# Reshaping a minibinder against a DUF5071 protein

Our target was a DUF5071 domain-containing protein from Eubacteriales: MYSINSIMDMLKWDKSRKIQRKGLRLAGKVRSVNVFLQPMDSEHNKNVWENCAKVLYEKPDETLSPYLIPLLEWLQDLTWPGAIIILERLGKYGDIEKLGFALNECVMRAYVTKDKMWLMHMSELLSYDRIIKNLQLSTIKMLKSFRVDCAE

We started from this 68-residue minibinder: DRRYEIAYRIARFFGLSKEEARAKVDAFKEEIDNADFDEEDEDGESRRRRYQLRKFFDIKDAAERENQ

Predicted starting complex, target first:
Amino acid sequence: MYSINSIMDMLKWDKSRKIQRKGLRLAGKVRSVNVFLQPMDSEHNKNVWENCAKVLYEKPDETLSPYLIPLLEWLQDLTWPGAIIILERLGKYGDIEKLGFALNECVMRAYVTKDKMWLMHMSELLSYDRIIKNLQLSTIKMLKSFRVDCAE
Amino acid sequence: DRRYEIAYRIARFFGLSKEEARAKVDAFKEEIDNADFDEEDEDGESRRRRYQLRKFFDIKDAAERENQ
Repeated sequence: MYSINSIMDMLKWDKSRKIQRKGLRLAGKVRSVNVFLQPMDSEHNKNVWENCAKVLYEKPDETLSPYLIPLLEWLQDLTWPGAIIILERLGKYGDIEKLGFALNECVMRAYVTKDKMWLMHMSELLSYDRIIKNLQLSTIKMLKSFRVDCAE
Repeated sequence: DRRYEIAYRIARFFGLSKEEARAKVDAFKEEIDNADFDEEDEDGESRRRRYQLRKFFDIKDAAERENQ
């Protein structure tokens, strides 16, 4: 029986492909979500975030629903390991009312704290038609003001 | 690829012109395309992904410094 700590050791991105694949399989059976949410201790930090995001990507919506705000916090910097995986997972999240509520909370917090980069990164969610069509207009307008048109 | 679009937006966020941001993204693409990772090596995909993430971070850091 593998401890959570030993499973997390396998998720370090400098481990061999074989070890990381075993770690991902074992982590998929772990019920807790919290252990995979951007861990920040001496042994498990950004070095496991990519694989932690892969584990969370495979969790069903109902498992992730209590953690939508922490998942949106991972978008504070889309250059962070795992951040784009989490962005894509949120893009497929089915309950737009729950996602929209969490997103509005995060947008308001980012606005009050003047975190323009987080706002710009959360605006990537507007690339998903299902989300942009179902969000509150005020939230859409706020995010659009921080979204830069792509050069292409 | 979504990473390149995001890199462009990051560069623009830090004040680079459209031409400067495109140049940064094109250099990013070229560095990734020119990196030699053996597809048959079981660990090659992992090393390629780490390289991509590091370069992605580097474009943000460079854009930030150029306009600070």

The site spanned target helices and loops. The binder's first helix lay against target Ile84, Met117, Met120 and Glu124, while its third helix met the loops around target Trp13 and Thr79. Every structure and outcome here came from computation, not from measurement at the bench. A script chose the swaps, all in the binder, and each candidate was compared with the best design so far.

## Phe13→Leu + Arg49→Asn

This pair was predicted to make a far worse binder. In the first helix, Phe13 had rested on target Lys116, Met117 and Met120; in the third, Arg49 had only grazed target Glu50. The candidate had no reliable pose, so neither swap could be singled out.

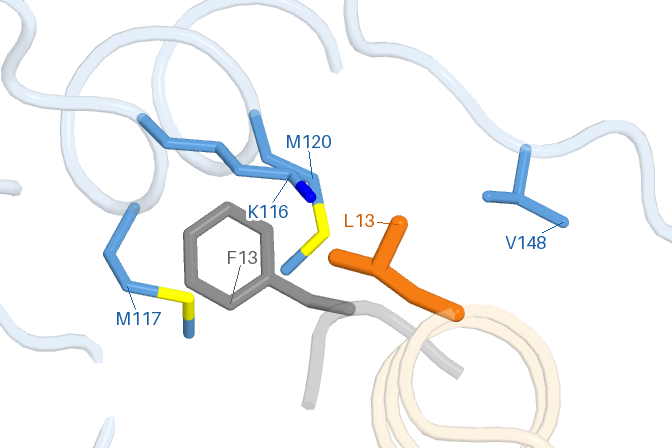
Phe13→Leu near target Lys116, Met117 and Met120, with the old side chain gray, the new one orange and target residues blue. Here and below, any dashes link polar atoms that lie close in one sampled model; the text counts only contacts that most of the models share.

## Ile6→Trp + Arg50→Ile

The predicted effect was much weaker binding, and again no dependable pose emerged. Ile6, in the first helix, had fitted against target Leu78, Ile84 and Glu124, where tryptophan may have been too bulky. In the third helix, isoleucine could not supply Arg50's side-chain hydrogen bond to the target Trp13 backbone. Either swap could have been responsible.

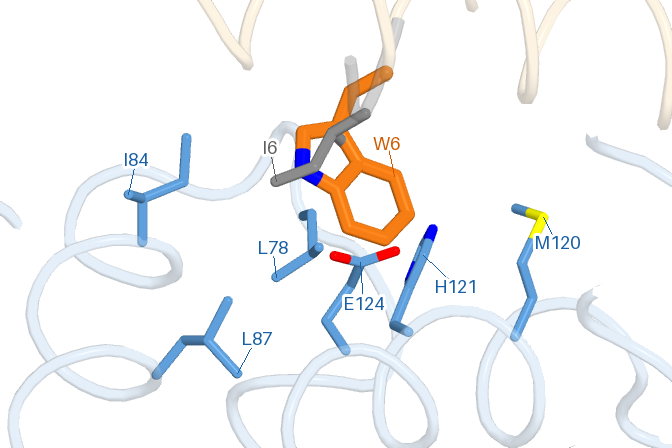
Ile6→Trp near target Leu78, Ile84 and Glu124.

## Leu53→Tyr + Phe57→Ala

These third-helix swaps seemed to help predicted binding, and both were carried forward. Leu53 had touched target Trp13 and Pro81. Tyrosine kept those partners, reached target Trp80 and hydrogen-bonded to target Glu50, while Ala57 gave up most of phenylalanine's contact with target Thr79. A ring with a polar tip plausibly suited this mixed surface, although the swaps were never separated.

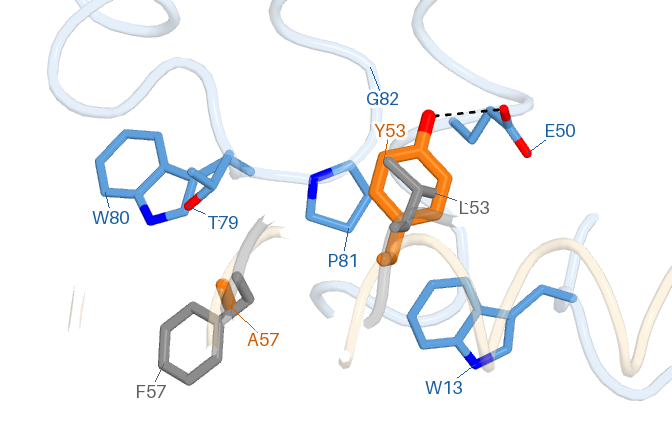
Leu53→Tyr + Phe57→Ala near target Trp13, Glu50, Thr79 and Pro81.

## Phe14→Leu

This was predicted to be a neutral change, and it was not kept. Both side chains packed on target Met117 from the first helix, suggesting that a smaller hydrophobic group could serve here.

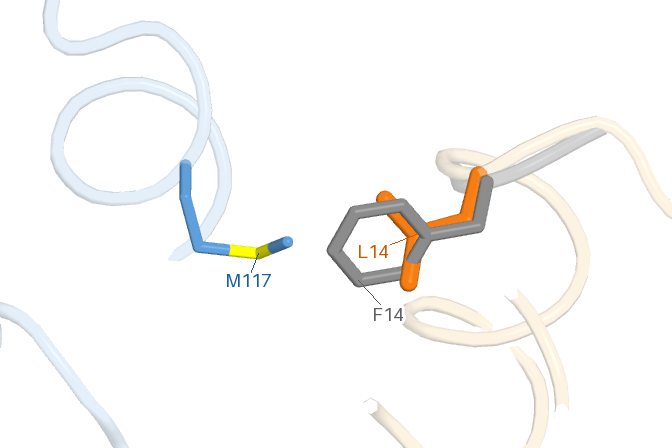
Phe14→Leu beside target Met117.

## Glu42→Asp

Binding was expected to be neither stronger nor weaker. Glu42, in the third helix, had lain against target Ser16; the shorter aspartate kept the charge and touched both Ser16 and Arg17. Glutamate stayed.

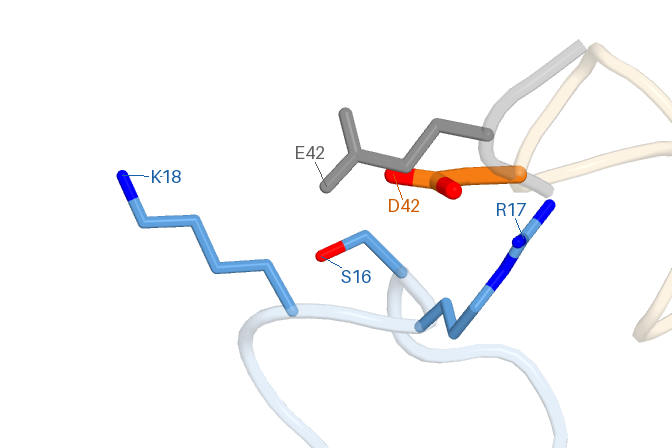
Glu42→Asp beside target Ser16, Arg17 and Lys18.

## Arg50→Gln

This swap seemed not to matter for predicted binding. Glutamine still packed on target Trp13, but lost arginine's hydrogen bond to that backbone and its contact with target Asp14. Those extras were apparently dispensable, though Arg50 remained.

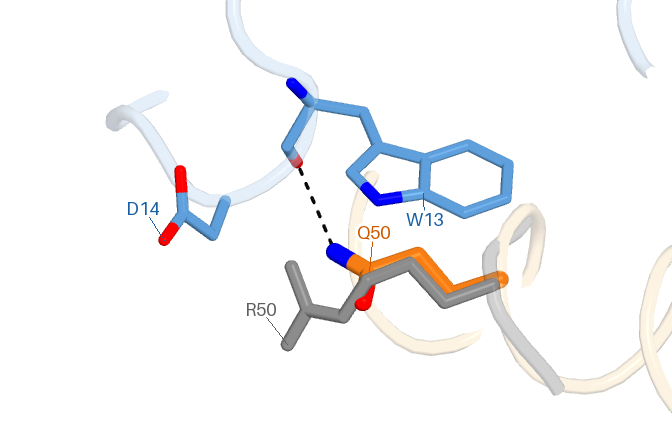
Arg50→Gln beside target Trp13 and Asp14.

## Glu45→Tyr

Here the prediction pointed to a better binder, and it became the best design so far. In the third helix, Glu45 had formed a salt bridge with target Arg17; tyrosine packed against that arginine instead. Aromatic rings can associate well with arginine's flat, charged end, which may have been worth more than the ion pair.

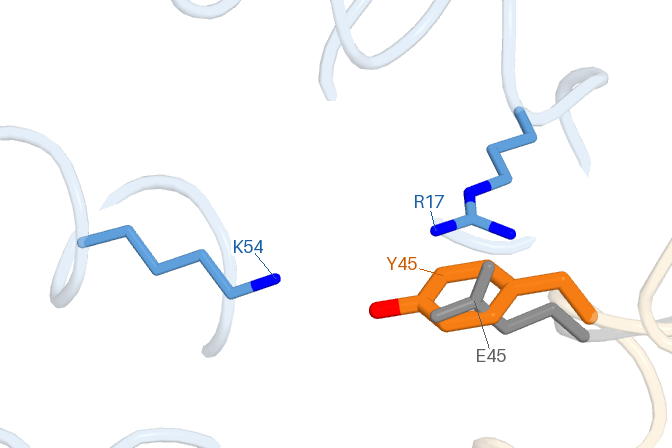
Glu45→Tyr near target Arg17 and Lys54.

## Phe13→Trp + Glu42→Thr

Binding was predicted to weaken sharply. The binder's new tryptophan kept phenylalanine's partners and added target Val148. Threonine still touched target Ser16, but the hydrogen bonds from position 42 to target Ser16 and Arg17 disappeared. An oversized ring or the loss of polar anchoring could have explained the drop.

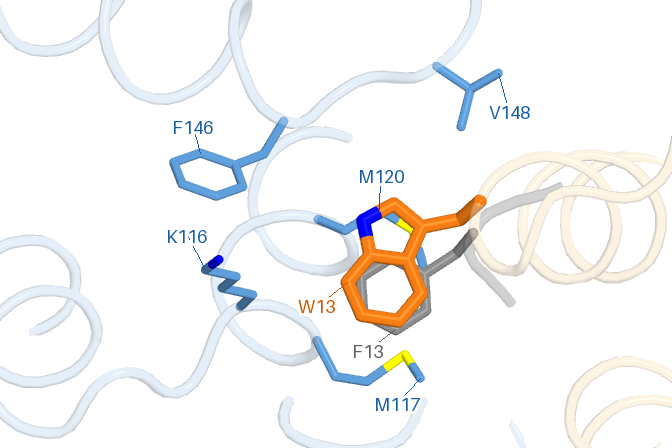
Phe13→Trp near target Lys116, Met117, Met120 and Val148.

## Ile59→Val + Ala62→Glu

This pair appeared to strengthen binding in the prediction, and both swaps were adopted. Neither third-helix position touched the target steadily, before or after, so the contacts did not explain the gain. An effect on the binder's own fold was one possibility.

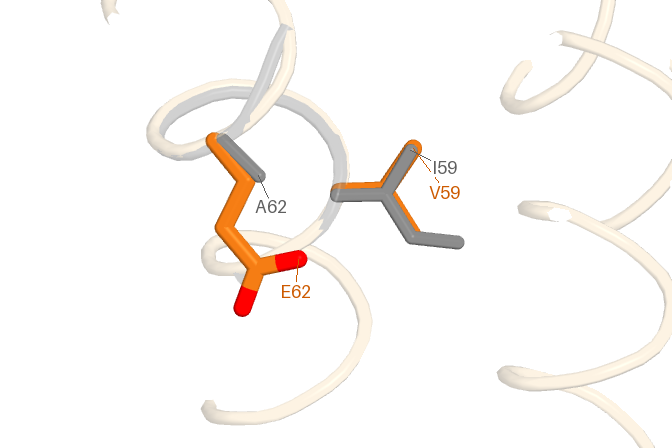
Ile59→Val + Ala62→Glu, with no target residue close enough to draw.

## Phe56→Thr

This was expected to make a worse binder. From the third helix, Phe56 had covered target Leu78, Thr79 and Ile84, whereas threonine reached only Thr79. Because this swap came alone, it was good evidence that the hydrophobic patch favored a large nonpolar side chain.

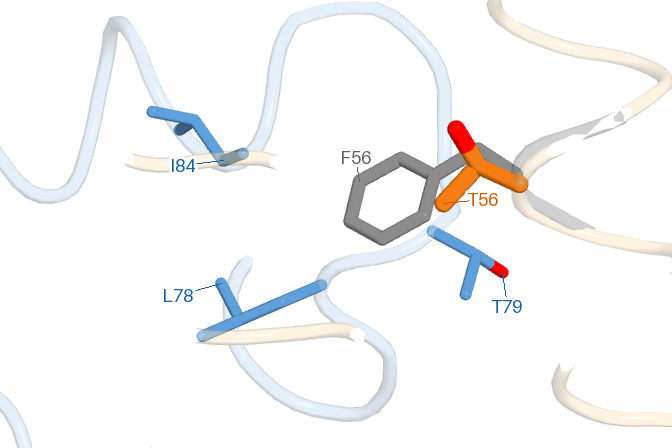
Phe56→Thr near target Leu78, Thr79 and Ile84.

## Asp43→Asn

The computed effect on binding was negligible, so aspartate stayed. By now Asp43, in the third helix, had no steady target contact, and asparagine merely brushed target Asp14 and Ser16. The charge seemed to matter little at this fringe.

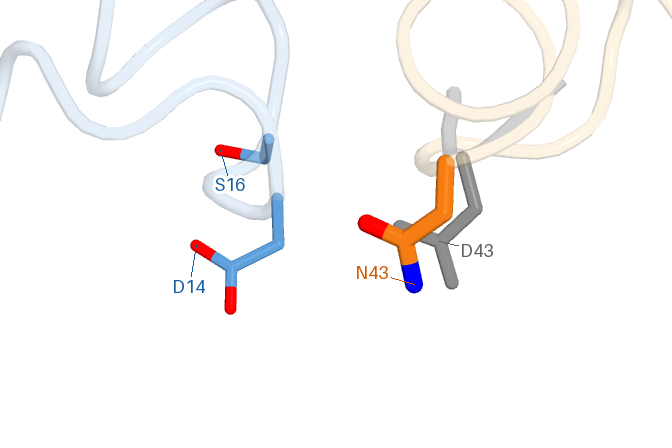
Asp43→Asn near target Asp14 and Ser16.

## Arg49→Ser + Phe56→Arg

These swaps seemed to hurt predicted binding badly, leaving no trustworthy pose. Serine removed the arginine that now formed a salt bridge with target Glu50, while Arg56 put a charge where phenylalanine had covered target Leu78 and Ile84. The latter fitted the lesson from Phe56→Thr, but both could have contributed.

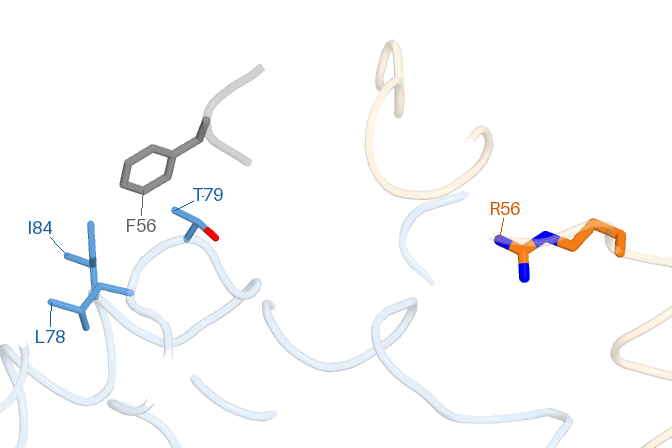
Phe56→Arg, with the candidate laid onto the earlier design's pose near target Leu78, Thr79 and Ile84.

## Arg9→Lys + Arg22→Gln

This pair was modelled as neutral, and it was set aside. In the first helix, lysine preserved Arg9's salt bridge with target Glu124 and its packing on target Val148, suggesting that either long, positive side chain would do. Position 22, in the second helix, only skimmed the target's tail with either residue.

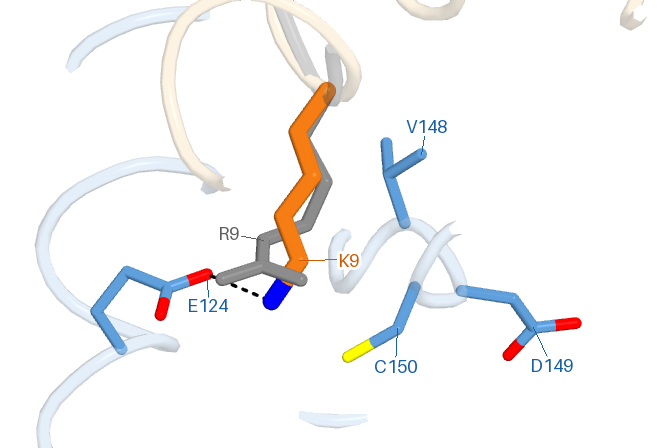
Arg9→Lys near target Glu124, Val148 and Cys150.

## Phe14→Leu + Glu42→Asp

Together these were expected to weaken binding greatly. The pose shifted: position 14 left target Met117 for Asn104, and position 42 lost its hold on target Arg17 and Lys18. Each swap had looked harmless alone in an earlier design, so tolerance apparently depended on the rest of the sequence.

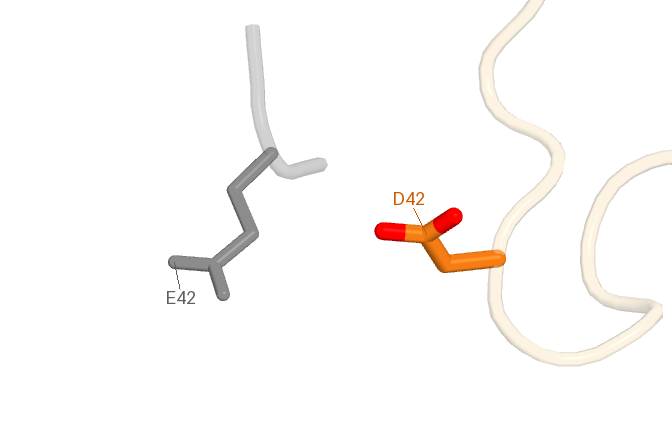
Glu42→Asp, with the old binder laid onto the new pose and no target residue close enough to draw.

## Arg3→Ile + Glu42→Asp

This combination seemed to leave predicted binding about where it was, and was not kept. In the first helix, isoleucine packed on target Ile84 as Arg3 had, suggesting a contact that needed no charge. Asp42 lost the hydrogen bond to the target Lys18 backbone but lay against Ser16 and Arg17.

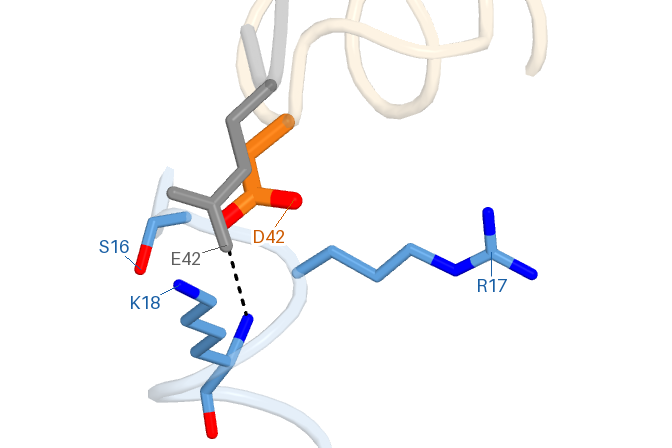
Glu42→Asp next to target Ser16, Arg17 and Lys18.

## Arg9→Lys + Glu42→Asp

This candidate was predicted to bind about as well, and the best design so far stood. Lys9 again held the salt bridge with target Glu124, while Asp42 traded the hydrogen bond to target Lys18 for a salt bridge with target Arg17. Both swaps conserved charge, which may be why they were tolerated.

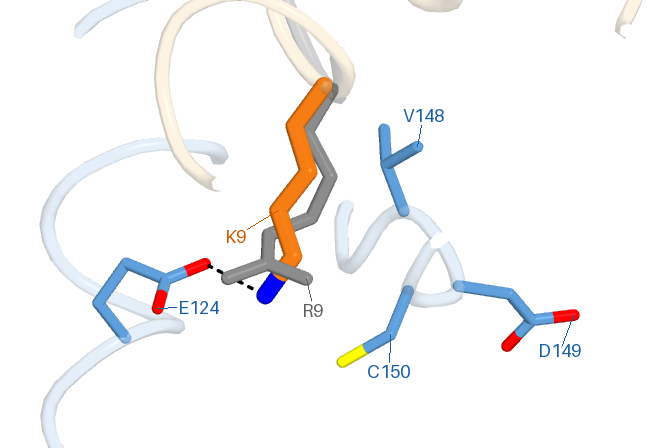
Arg9→Lys beside target Glu124, Val148 and Cys150.

## Arg22→Lys + Glu42→Leu

The predicted result was far weaker binding, without a credible pose. Arg22 had hardly reached target Ala151 and Glu152, whereas Glu42 had packed on target Arg17 and hydrogen-bonded to the Lys18 backbone. A greasy leucine against that polar, positive stretch was the likelier culprit, though it was not tried alone.

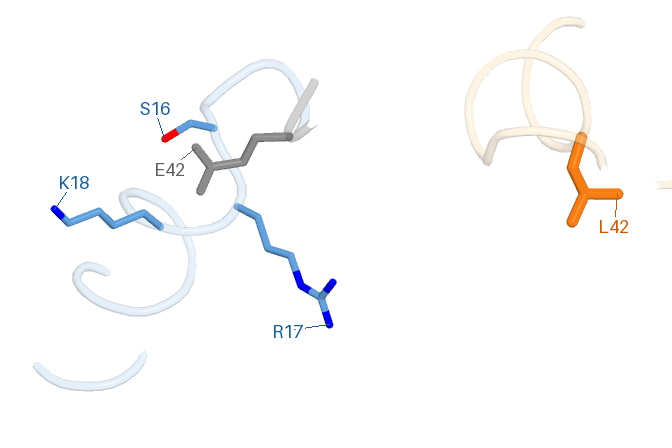
Glu42→Leu, with the candidate laid onto the earlier design's pose near target Ser16, Arg17 and Lys18.

## Phe13→His + Tyr45→His

These swaps seemed to make little difference to predicted binding, and neither was adopted. His13 retained target Lys116 and Met120 but lost Met117, and His45 packed on target Arg17 as tyrosine had. A flat ring of modest size may have been enough at both positions.

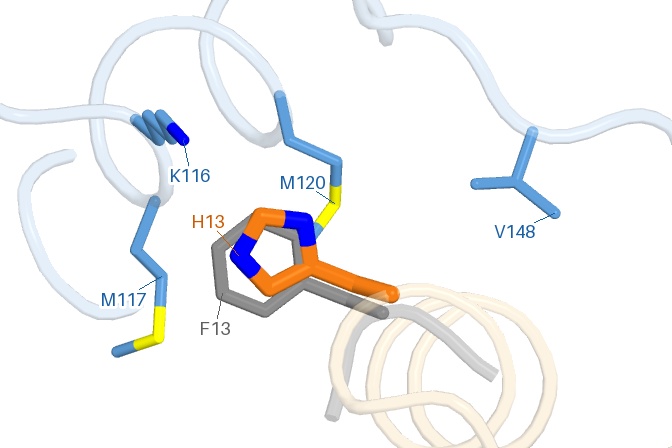
Phe13→His near target Lys116, Met117 and Met120.

## Arg2→Asn + Phe56→Ile

This was expected to be a far worse binder. Arg2, in the first helix, had packed on target Leu87, formed a salt bridge with target Glu124, and hydrogen-bonded to that residue's backbone, Ser127 and Tyr128. Asparagine made only glancing contacts. Ile56, like threonine before it, reached only target Thr79, so hydrophobicity alone did not preserve the ring's coverage. Either loss could have mattered.

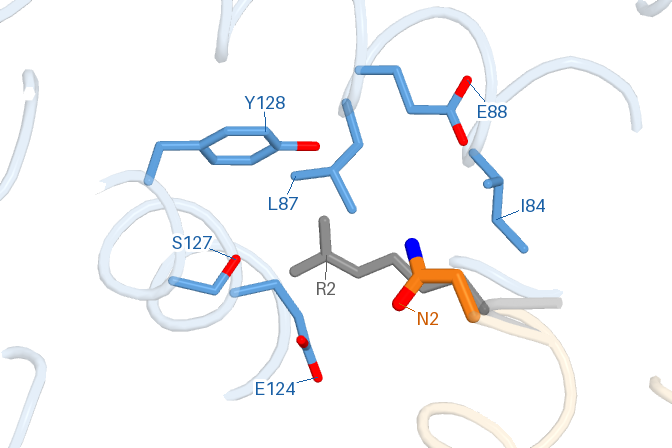
Arg2→Asn near target Leu87, Glu124, Ser127 and Tyr128.

## Glu45→Tyr + Leu53→Tyr + Phe57→Ala + Ile59→Val + Ala62→Glu

The best design overall carried these five swaps, all in the third helix. It had a confidently modelled interface and was predicted to bind far better than the start.

Its sequence was: DRRYEIAYRIARFFGLSKEEARAKVDAFKEEIDNADFDEEDEDGYSRRRRYQYRKFADVKDEAERENQ

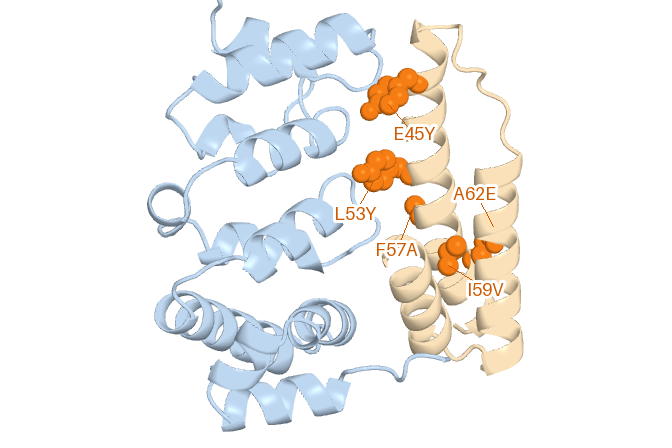
The final complex, with the target pale blue, the binder pale orange and the side chains that differ from the start as orange spheres.

So what did this target want? The predictions favored a broad hydrophobic ring at binder position 56, covering target Leu78, Thr79 and Ile84, and tyrosine at 45, against target Arg17. Those preferences rested on single swaps. Tyrosine at 53, spanning target Trp13, Glu50 and Pro81, was favored in company with alanine at 57, and Val59 with Glu62 helped for reasons the contacts did not reveal.

The remaining preferences were less certain, since they leaned on paired swaps. The predictions favored arginine at binder position 2 and a long, positive side chain at 9, both engaging target Glu124. They also favored keeping Ile6, a modest ring at 13 against target Lys116 and Met120, an acid at 42 near target Arg17, and Arg49 opposite target Glu50.

They argued against shrinking Phe56 and, more tentatively, against a charge there, tryptophan at 6 or 13, or losing the acid at 42. They also warned against assuming that two swaps, each neutral alone, would stay neutral together.